The target is a bacterial short-chain dehydrogenase, possibly just one domain of the full protein. The site is mostly helical surface, bordered by loops and a little strand, and the binder is an antibody Fv.

Target sequence: MVLHNASICAVQPLWYEPIYNTTKAALMMFSKTLANEVVGDNIRVNTINPGLVLTPDWIKTAKQIAGEDGWQAHLQGVADEAGGMKRFATPAELANFFVFMCSDKASYSTGSTHFVDGGWLKTV

Starting Fv: VH: EVQLVESGPGLVKPSETLSLTCTVSRFSISGRVWTWIRQPPGKGLEWIGGIYSSGRTKYSSWAKSRVTISVDTSKNQFSLKLSSVTAADTAVYYCARLSFIPFSMFLFLDLWGQGTLVTVSS VL: DIQMTQSPSSLSASVGDRVTITCQSIKSLDDFRVGWYQQKPGKAPKLLIYENSSLKSGVPSRFSGSGSGTDFTLTISSLQPEDFATYYCAGVTKGGIWYTFGQGTKVEIK

A model of the two together, with the target as the first chain:
Amino acid sequence: MVLHNASICAVQPLWYEPIYNTTKAALMMFSKTLANEVVGDNIRVNTINPGLVLTPDWIKTAKQIAGEDGWQAHLQGVADEAGGMKRFATPAELANFFVFMCSDKASYSTGSTHFVDGGWLKTV
Amino acid sequence: EVQLVESGPGLVKPSETLSLTCTVSRFSISGRVWTWIRQPPGKGLEWIGGIYSSGRTKYSSWAKSRVTISVDTSKNQFSLKLSSVTAADTAVYYCARLSFIPFSMFLFLDLWGQGTLVTVSS
Amino acid sequence: DIQMTQSPSSLSASVGDRVTITCQSIKSLDDFRVGWYQQKPGKAPKLLIYENSSLKSGVPSRFSGSGSGTDFTLTISSLQPEDFATYYCAGVTKGGIWYTFGQGTKVEIK
Repeated sequence: MVLHNASICAVQPLWYEPIYNTTKAALMMFSKTLANEVVGDNIRVNTINPGLVLTPDWIKTAKQIAGEDGWQAHLQGVADEAGGMKRFATPAELANFFVFMCSDKASYSTGSTHFVDGGWLKTV
Repeated sequence: EVQLVESGPGLVKPSETLSLTCTVSRFSISGRVWTWIRQPPGKGLEWIGGIYSSGRTKYSSWAKSRVTISVDTSKNQFSLKLSSVTAADTAVYYCARLSFIPFSMFLFLDLWGQGTLVTVSS
Repeated sequence: DIQMTQSPSSLSASVGDRVTITCQSIKSLDDFRVGWYQQKPGKAPKLLIYENSSLKSGVPSRFSGSGSGTDFTLTISSLQPEDFATYYCAGVTKGGIWYTFGQGTKVEIK
């Protein structure tokens, strides 16, 4: 039988969608409520809200809009408008944070929303 | 404040070409996506076509054989030409901007011109 | 491919009423999102809701959007006199500029 003393990590990634909409707000509140219900069972529940992540879909969309010669400048314009670090994160940057959040090195984090967005969101 | 203003003849004879210009103020036309929409009197909105920042155009299926959309970056304008008009082409014509809001990969019509009525009659 | 069926075509309601307008696409598409537009008489349309449910800045919180897949809804939780207008849904795919508007819903206030 599986032992019950194993830690379980549940991280809700909200990448590929705008950070603030009705669906995301509901998922964040659900995640918080679930974390409170299960903390006594050695289960951690957190949410990650990424910013602009340079995915294949972003590149394809930029090429569709600005062509093969203009897509990088187009995406830099998007990042400049977003503010903060004024760049897209790499997928690896987000993956590293996700892996850290599921590791024992993040054992004191539960019920939290973590914005990994290069500082573009100006509200808490 | 960014503004879009449609201009052109308000009256066009049947079989002739409807020609409109959208002038963009306080914002560069380069690097954005622009579109034309029309609304026949008392009826709904109808997408005509648009132009990507690359210069590639897309048209609705009904418009494809009769419509040309173009950009003049030196005048900060984009234009619509609709050939072989009939009374059914009588409508208010709007120009509009497509933008990422807020930074989604989906483009929405965030800025519209005031609209101009074009009447097709003898 | 993308066609939007909007209902009702018109409605009459009193100030304070909850109003619901629906929009339905023929097919469920993975990369499909809906915007909602308000048009007052003699004016150009303006964007209220983008990406199905996201409220555009400056739009009153009584407006909300919901739905996914094929069924989309605009709700006005407490109708105000200034909400007298025609409402349109429009669908778009990722990076696309081809738009399909619903036929519109005229909201009249008694």

No experiments are involved here: both the structures and the binding outcomes are computed. Numbering runs sequentially along each chain, with H: and L: marking the antibody's heavy and light chains. Residues without a prefix belong to the target.

At the start, H:Tyr52, H:Phe100 and H:Leu107 gather around Ile65, while H:Phe103 reaches Trp120. Salt bridges join H:Arg32 to Glu81 and L:Lys94 to Asp57. Each mutant is built from and compared with the reference, the best design so far.

## Mutant 1

After H:F100Y/H:F103V/L:G96P, the binder shows a large predicted loss in affinity. In the reference, H:Phe100 rests against Thr61, Ile65 and His74, and H:Phe103 against Ala82 and Trp120, while L:Gly96 makes no lasting contact. The mutant cannot be placed reliably, so the added hydroxyl, the smaller valine and the stiffer light-chain loop all remain suspects.

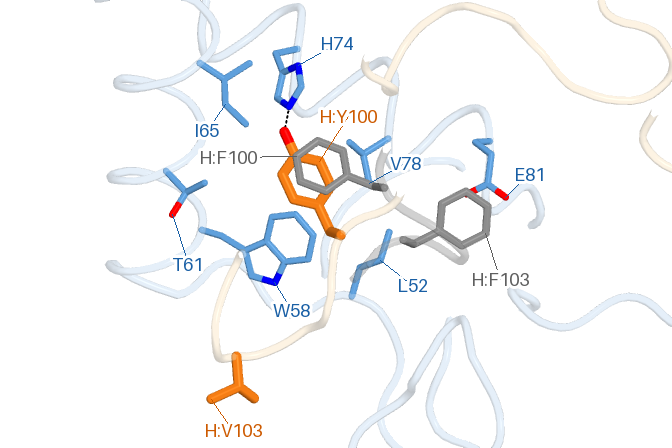
H:F100Y and H:F103V near Ile65, His74 and Val78, with old side chains gray, new ones orange and target residues blue. The close-ups each come from a single predicted structure, whose polar contacts are dashed; only those that persist from model to model count as bonds in the text.

## Mutant 2

As a variant of the reference, H:Y52G/H:F103I/H:L107R is predicted to be a much weaker binder. Its pose is uncertain. Glycine removes one of Ile65's partners, arginine puts a charge in place of another, and isoleucine reshapes the side chain facing Trp120. Poorer hydrophobic packing is a plausible cause.

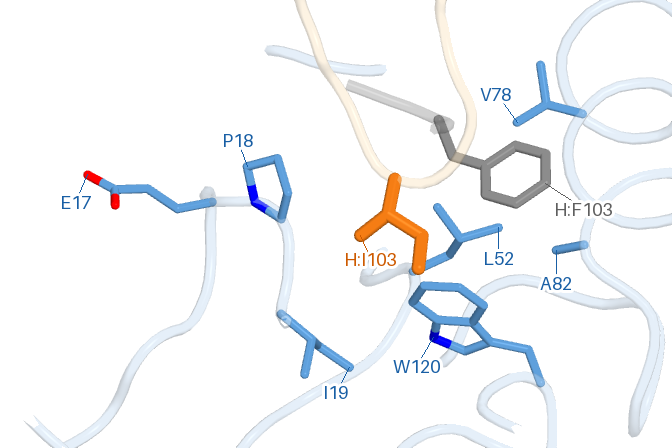
H:F103I, overlaid on the reference pose, near Leu52, Ala82 and Trp120.

## Mutant 3

Set against the reference, H:Y52L/H:S54I/H:F103D has inferior predicted binding. No dependable pose emerges. Aspartate seems ill-suited to the nonpolar Ala82 and Trp120, but the mutant also loses a ring beside Ile65 and adds bulk where H:Ser54 grazes Ala66.

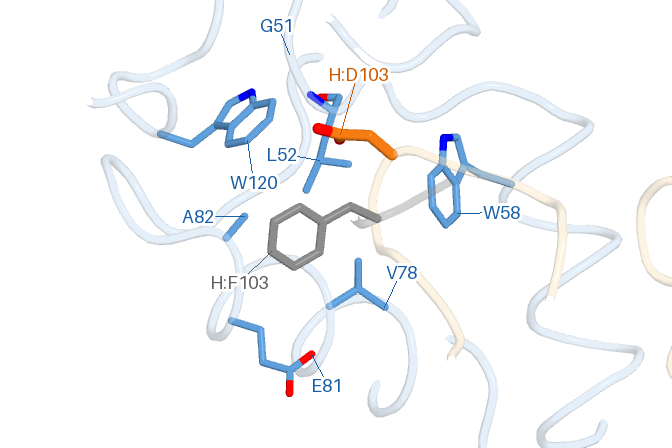
H:F103D, overlaid on the reference pose, near Leu52, Glu81 and Trp120.

## Mutant 4

With H:R56D/H:M105F/L:K94Y, predicted affinity falls sharply. The edits remove the arginine that hydrogen-bonds to Gln64's backbone, the flexible methionine against Asp57 and Trp58, and the lysine paired with Asp57. Losing positive charges near an acidic residue could hurt, though the model settles on no clear arrangement.

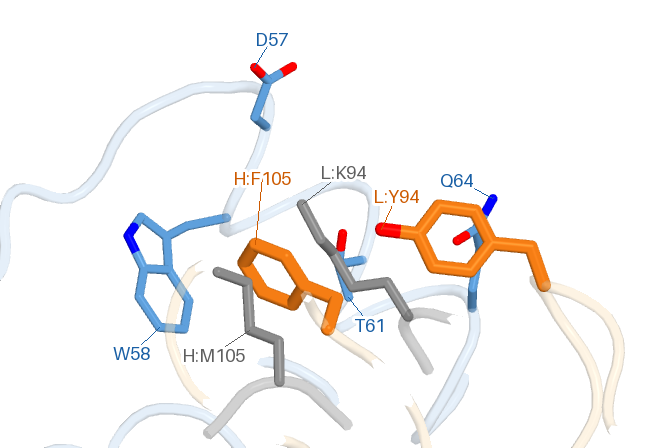
H:M105F and L:K94Y near Asp57, Trp58 and Thr61.

## Mutant 5

H:L107M/L:S53V/L:S54N is expected to bind more weakly than the reference. Only H:Leu107 has a steady contact to lose, with Ile65, and methionine is a mild substitution. The mutant's pose is unresolved, and the contacts do not explain the drop.

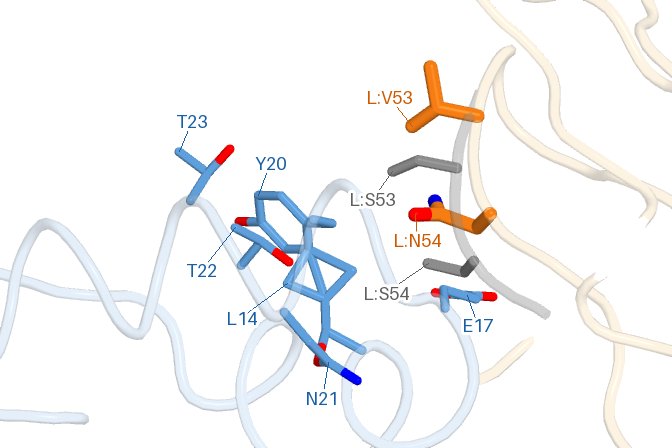
L:S53V and L:S54N near Glu17, Tyr20 and Asn21.

## Mutant 6

Compared with the reference, H:Y52R/H:S54Q/H:M105Y comes out far inferior in predicted binding. It puts a charge beside Ile65, a longer side chain by Ala66 and a rigid ring against Asp57 and Trp58. Crowding is possible, but there is no trustworthy pose to confirm it.

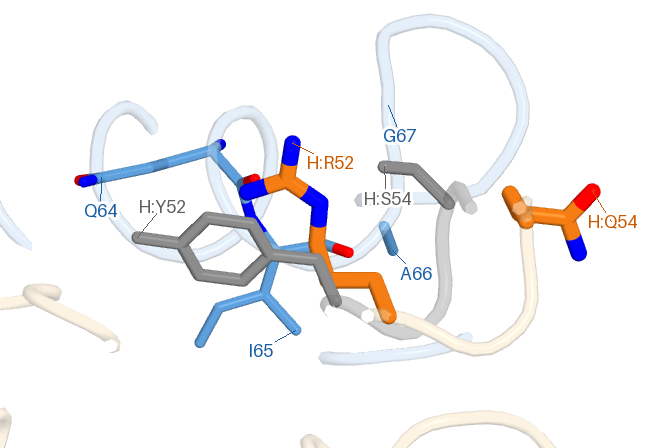
H:Y52R and H:S54Q, overlaid on the reference pose, near Gln64, Ile65 and Ala66.

## Mutant 7

After H:S104Y/L:S53T, the model predicts a steep loss in affinity. H:Ser104 only brushes Pro18 and Trp58, and L:Ser53 has no persistent partner. Tyrosine may be too large for that gap, although the edits are not separated and the complex is poorly defined.

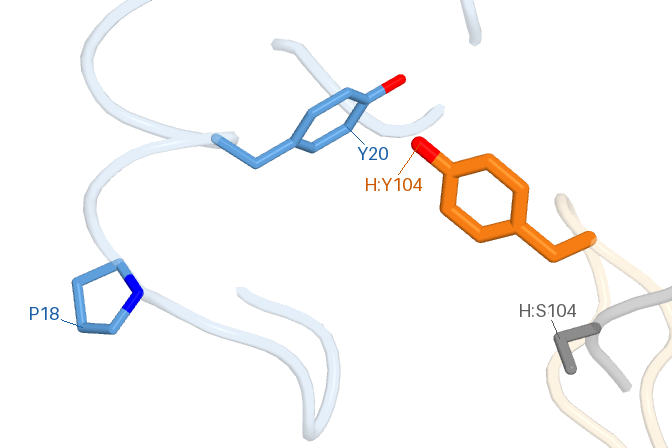
H:S104Y near Pro18 and Tyr20.

## Mutant 8

As a variant of the reference, H:Y52H/H:P102D is a stronger binder in the prediction. The pose shifts. H:His52 meets Ala66 and His74 where tyrosine met Ile65, and H:Asp102 touches Tyr16 where proline skimmed Pro18.

Elsewhere, H:Ser54 gains a hydrogen bond to Ala66's backbone, H:Arg56 settles against Ala66, and H:Met105 reaches Thr61. A smaller ring and a less constrained loop may together let the antibody sit more snugly. Both edits carry forward into the new reference.

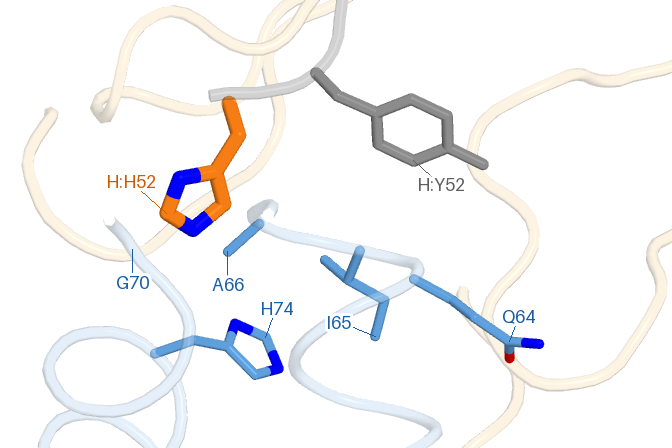
H:Y52H near Ile65, Ala66 and His74.

## Mutant 9

Set against this reference, H:R56N/H:F103Y/L:G95Y is about indistinguishable in predicted binding. H:Asn56 keeps arginine's contacts, adds a hydrogen bond to Ile65's backbone and touches Gly67. L:Tyr95 reaches Lys60 and Gln64. However, H:Tyr103 retains only Trp120, giving up the phenylalanine's contacts in this pose with Leu52, Val78, Glu81 and Ala82. Gains and losses may cancel, and the reference stays.

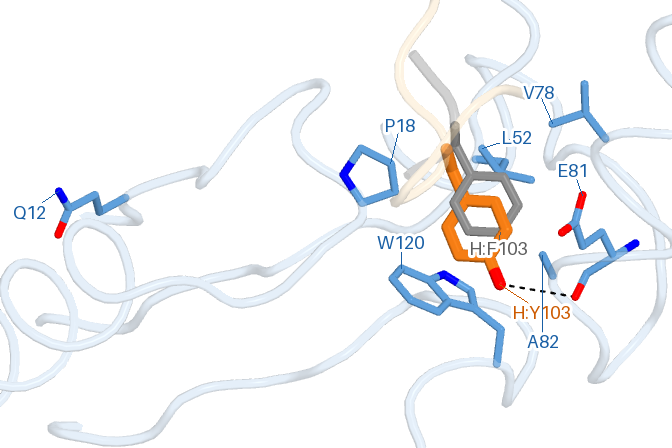
H:F103Y near Leu52, Val78 and Trp120.

## Mutant 10

With H:F100P alone, the binder gains predicted affinity. The phenylalanine lies against His74, Val78 and Glu81, whereas proline keeps just Val78, and H:Leu107 now reaches His74. Proline may brace CDR-H3 while leaving room for the leucine, so a smaller side chain can make a better fit. This becomes the reference.

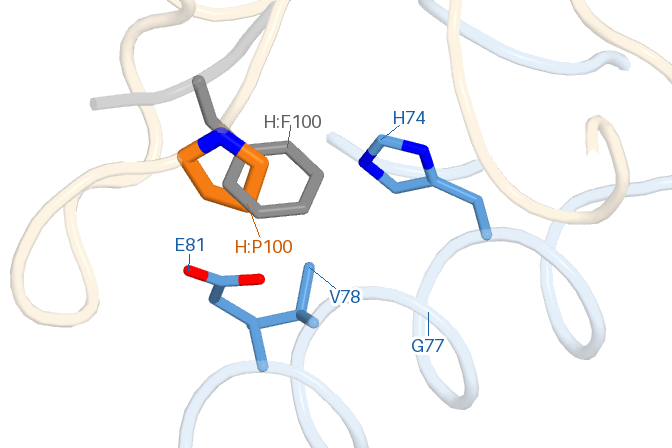
H:F100P near His74, Val78 and Glu81.

## Mutant 11

H:H52Y/H:D102P, which restores two starting residues, is predicted to be a weaker binder. H:Tyr52 returns to Ile65, abandoning histidine's contact with Ala66 and hydrogen bond to His74. H:Pro102 touches Glu81, where aspartate hovered near Tyr16 and Pro18.

H:Ser54 and H:Arg56 also let go of Ala66, and H:Leu107 of His74. This supports the histidine and aspartate as a pair without dividing the credit, and both stay.

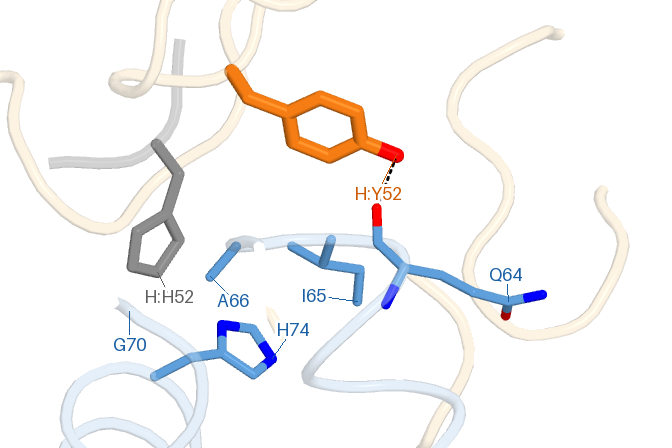
H:H52Y near Ile65, Ala66 and His74.

## Mutant 12

Next to the reference, H:M105I/H:L107F/L:S54D has far inferior predicted binding. Branched isoleucine replaces the methionine along Asp57, Trp58 and Thr61, a ring replaces the leucine at Ile65 and His74, and a charge appears near Pro18. Shape may matter as much as hydrophobicity here, but the pose is too uncertain to tell.

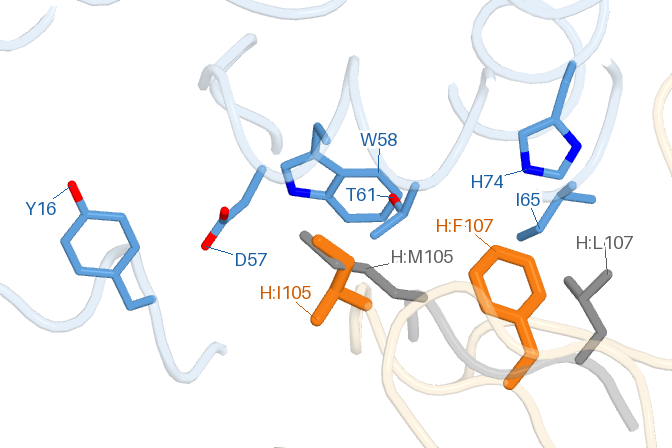
H:M105I and H:L107F near Trp58, Ile65 and His74.

## Mutant 13

After H:R56N/H:R97K/H:I101L, predicted affinity rises. H:Asn56 stays against Ala66 and hydrogen-bonds to Ile65's backbone, a good use for a short amide. H:Lys97 forms a salt bridge with Glu81 that arginine did not, and H:Phe27 also meets Glu81. Position 101 makes no stable contact either way.

The new polar pairings probably outweigh the loss of H:Arg32's hydrogen bond to Gly77 and H:Leu107's contact with His74. All three edits join the reference.

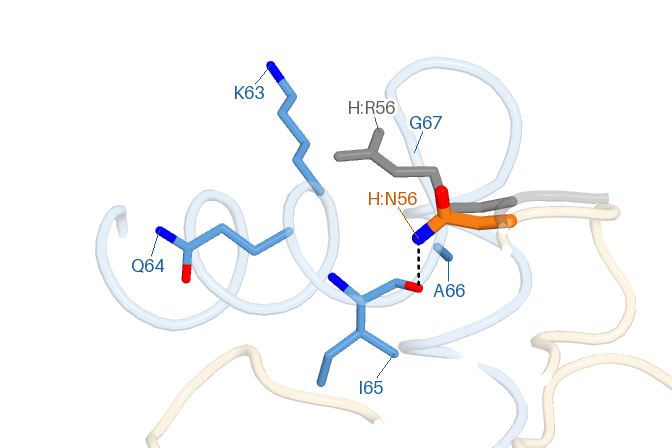
H:R56N near Gln64, Ile65 and Ala66.

## Mutant 14

As a variant of the reference, H:F103L/H:M105P/H:F108W is predicted to bind more strongly. H:Leu103 keeps Gly51, Leu52 and Trp120 and adds Tyr16. H:Pro105 holds Trp58 and trades Asp57 and Thr61 for Tyr16. H:Trp108, like the phenylalanine before it, has no steady hold on the target.

H:Ser104 also meets Tyr16, H:Leu107 regains His74, and L:Glu51 rests against Pro18. Compact side chains seem to let CDR-H3 nestle against the target's aromatic rings. The three edits are kept together.

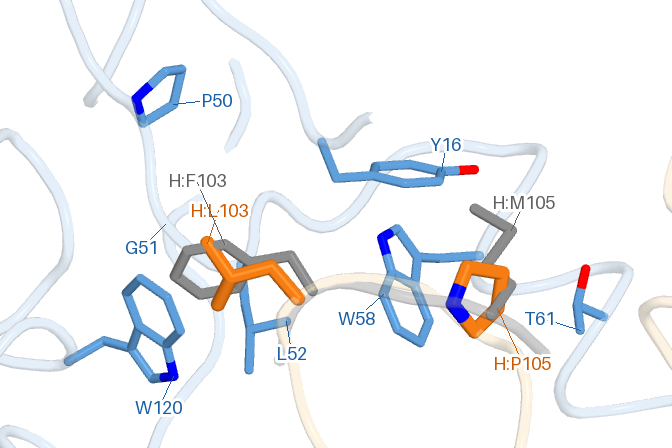
H:F103L and H:M105P near Tyr16, Trp58 and Trp120.

## Mutant 15

Set against the reference, H:S104M shows essentially the same predicted binding. Methionine gives up serine's contact with Tyr16 and only grazes Glu17 and Trp58. L:Glu51 loses its contact with Pro18, and L:Ser54 its hydrogen bond to that residue's backbone. The contacts do not explain why this costs so little, and serine stays.

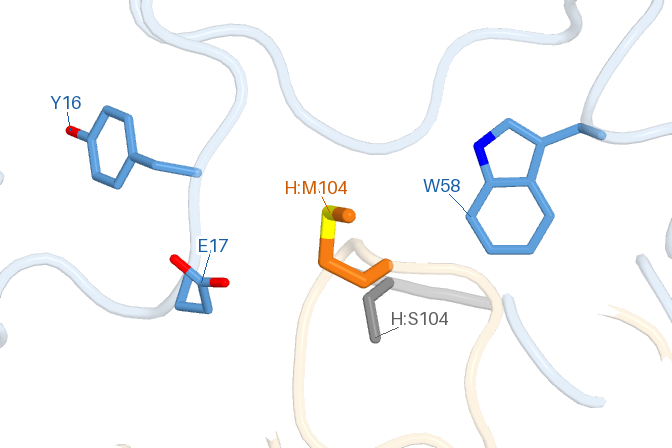
H:S104M near Tyr16, Glu17 and Trp58.

## Mutant 16

With H:S54G/H:P100D/L:G95Y, the binder suffers a large predicted loss in affinity, and no convincing pose remains. Glycine removes the serine side chain at the hydrogen bond to Ala66, while aspartate brings a negative charge toward Val78 and the acidic Glu81. L:G95Y, near Thr61, Gln64 and Ile65, also appeared in the neutral mutant 9, so the heavy-chain edits are likelier culprits.

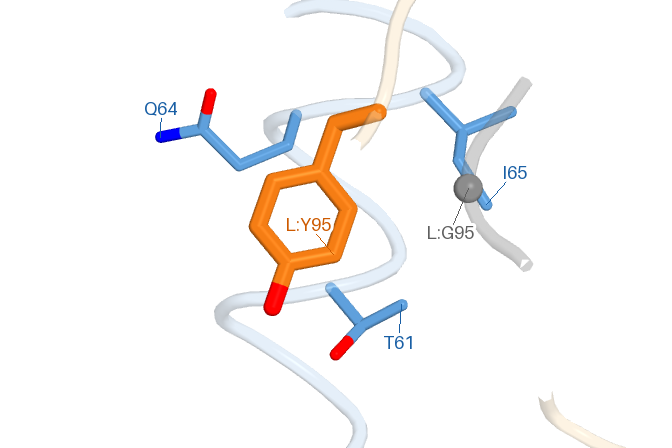
L:G95Y near Thr61, Gln64 and Ile65.

## What the predictions favor

The best design is mutant 14, carrying H:Y52H/H:R56N/H:R97K/H:F100P/H:I101L/H:P102D/H:F103L/H:M105P/H:F108W. Its interface is modelled with confidence, and its predicted binding is far better than the starting antibody's.

Final Fv: VH: EVQLVESGPGLVKPSETLSLTCTVSRFSISGRVWTWIRQPPGKGLEWIGGIHSSGNTKYSSWAKSRVTISVDTSKNQFSLKLSSVTAADTAVYYCAKLSPLDLSPFLWLDLWGQGTLVTVSS VL: DIQMTQSPSSLSASVGDRVTITCQSIKSLDDFRVGWYQQKPGKAPKLLIYENSSLKSGVPSRFSGSGSGTDFTLTISSLQPEDFATYYCAGVTKGGIWYTFGQGTKVEIK

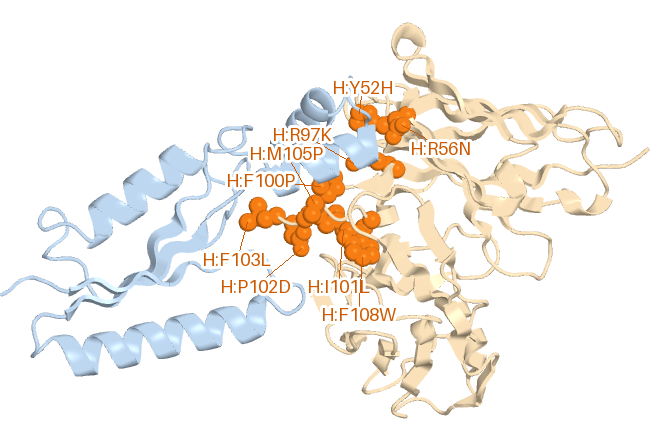
The final complex, with the target pale blue, the binder pale orange and side chains that differ from the start as orange spheres.

The predictions favor compact nonpolar side chains in CDR-H3: H:Pro100 against Val78, H:Leu103 against Leu52 and Trp120, H:Pro105 against Tyr16 and Trp58, and H:Leu107 against Ile65 and His74. Only H:Pro100 shows its benefit in isolation.

Around this core, they favor modest polar residues in CDR-H2, with H:His52 bonding to His74, and H:Ser54 and H:Asn56 to the backbone from Gln64 to Ala66. The acidic residues take positive partners: H:Arg32 and H:Lys97 for Glu81, and L:Lys94 for Asp57. The light chain also covers Pro18 and, through L:Ile97, Ile65.

The things to avoid are less certain, since each appears only alongside other edits. They are aspartate at heavy-chain positions 100 or 103, arginine at 52 or 107, aromatic rings at 104, 105 or 107, and valine or isoleucine in place of the residue at 103. On this surface, the models appear to reward close fit and matched polar groups more than added bulk.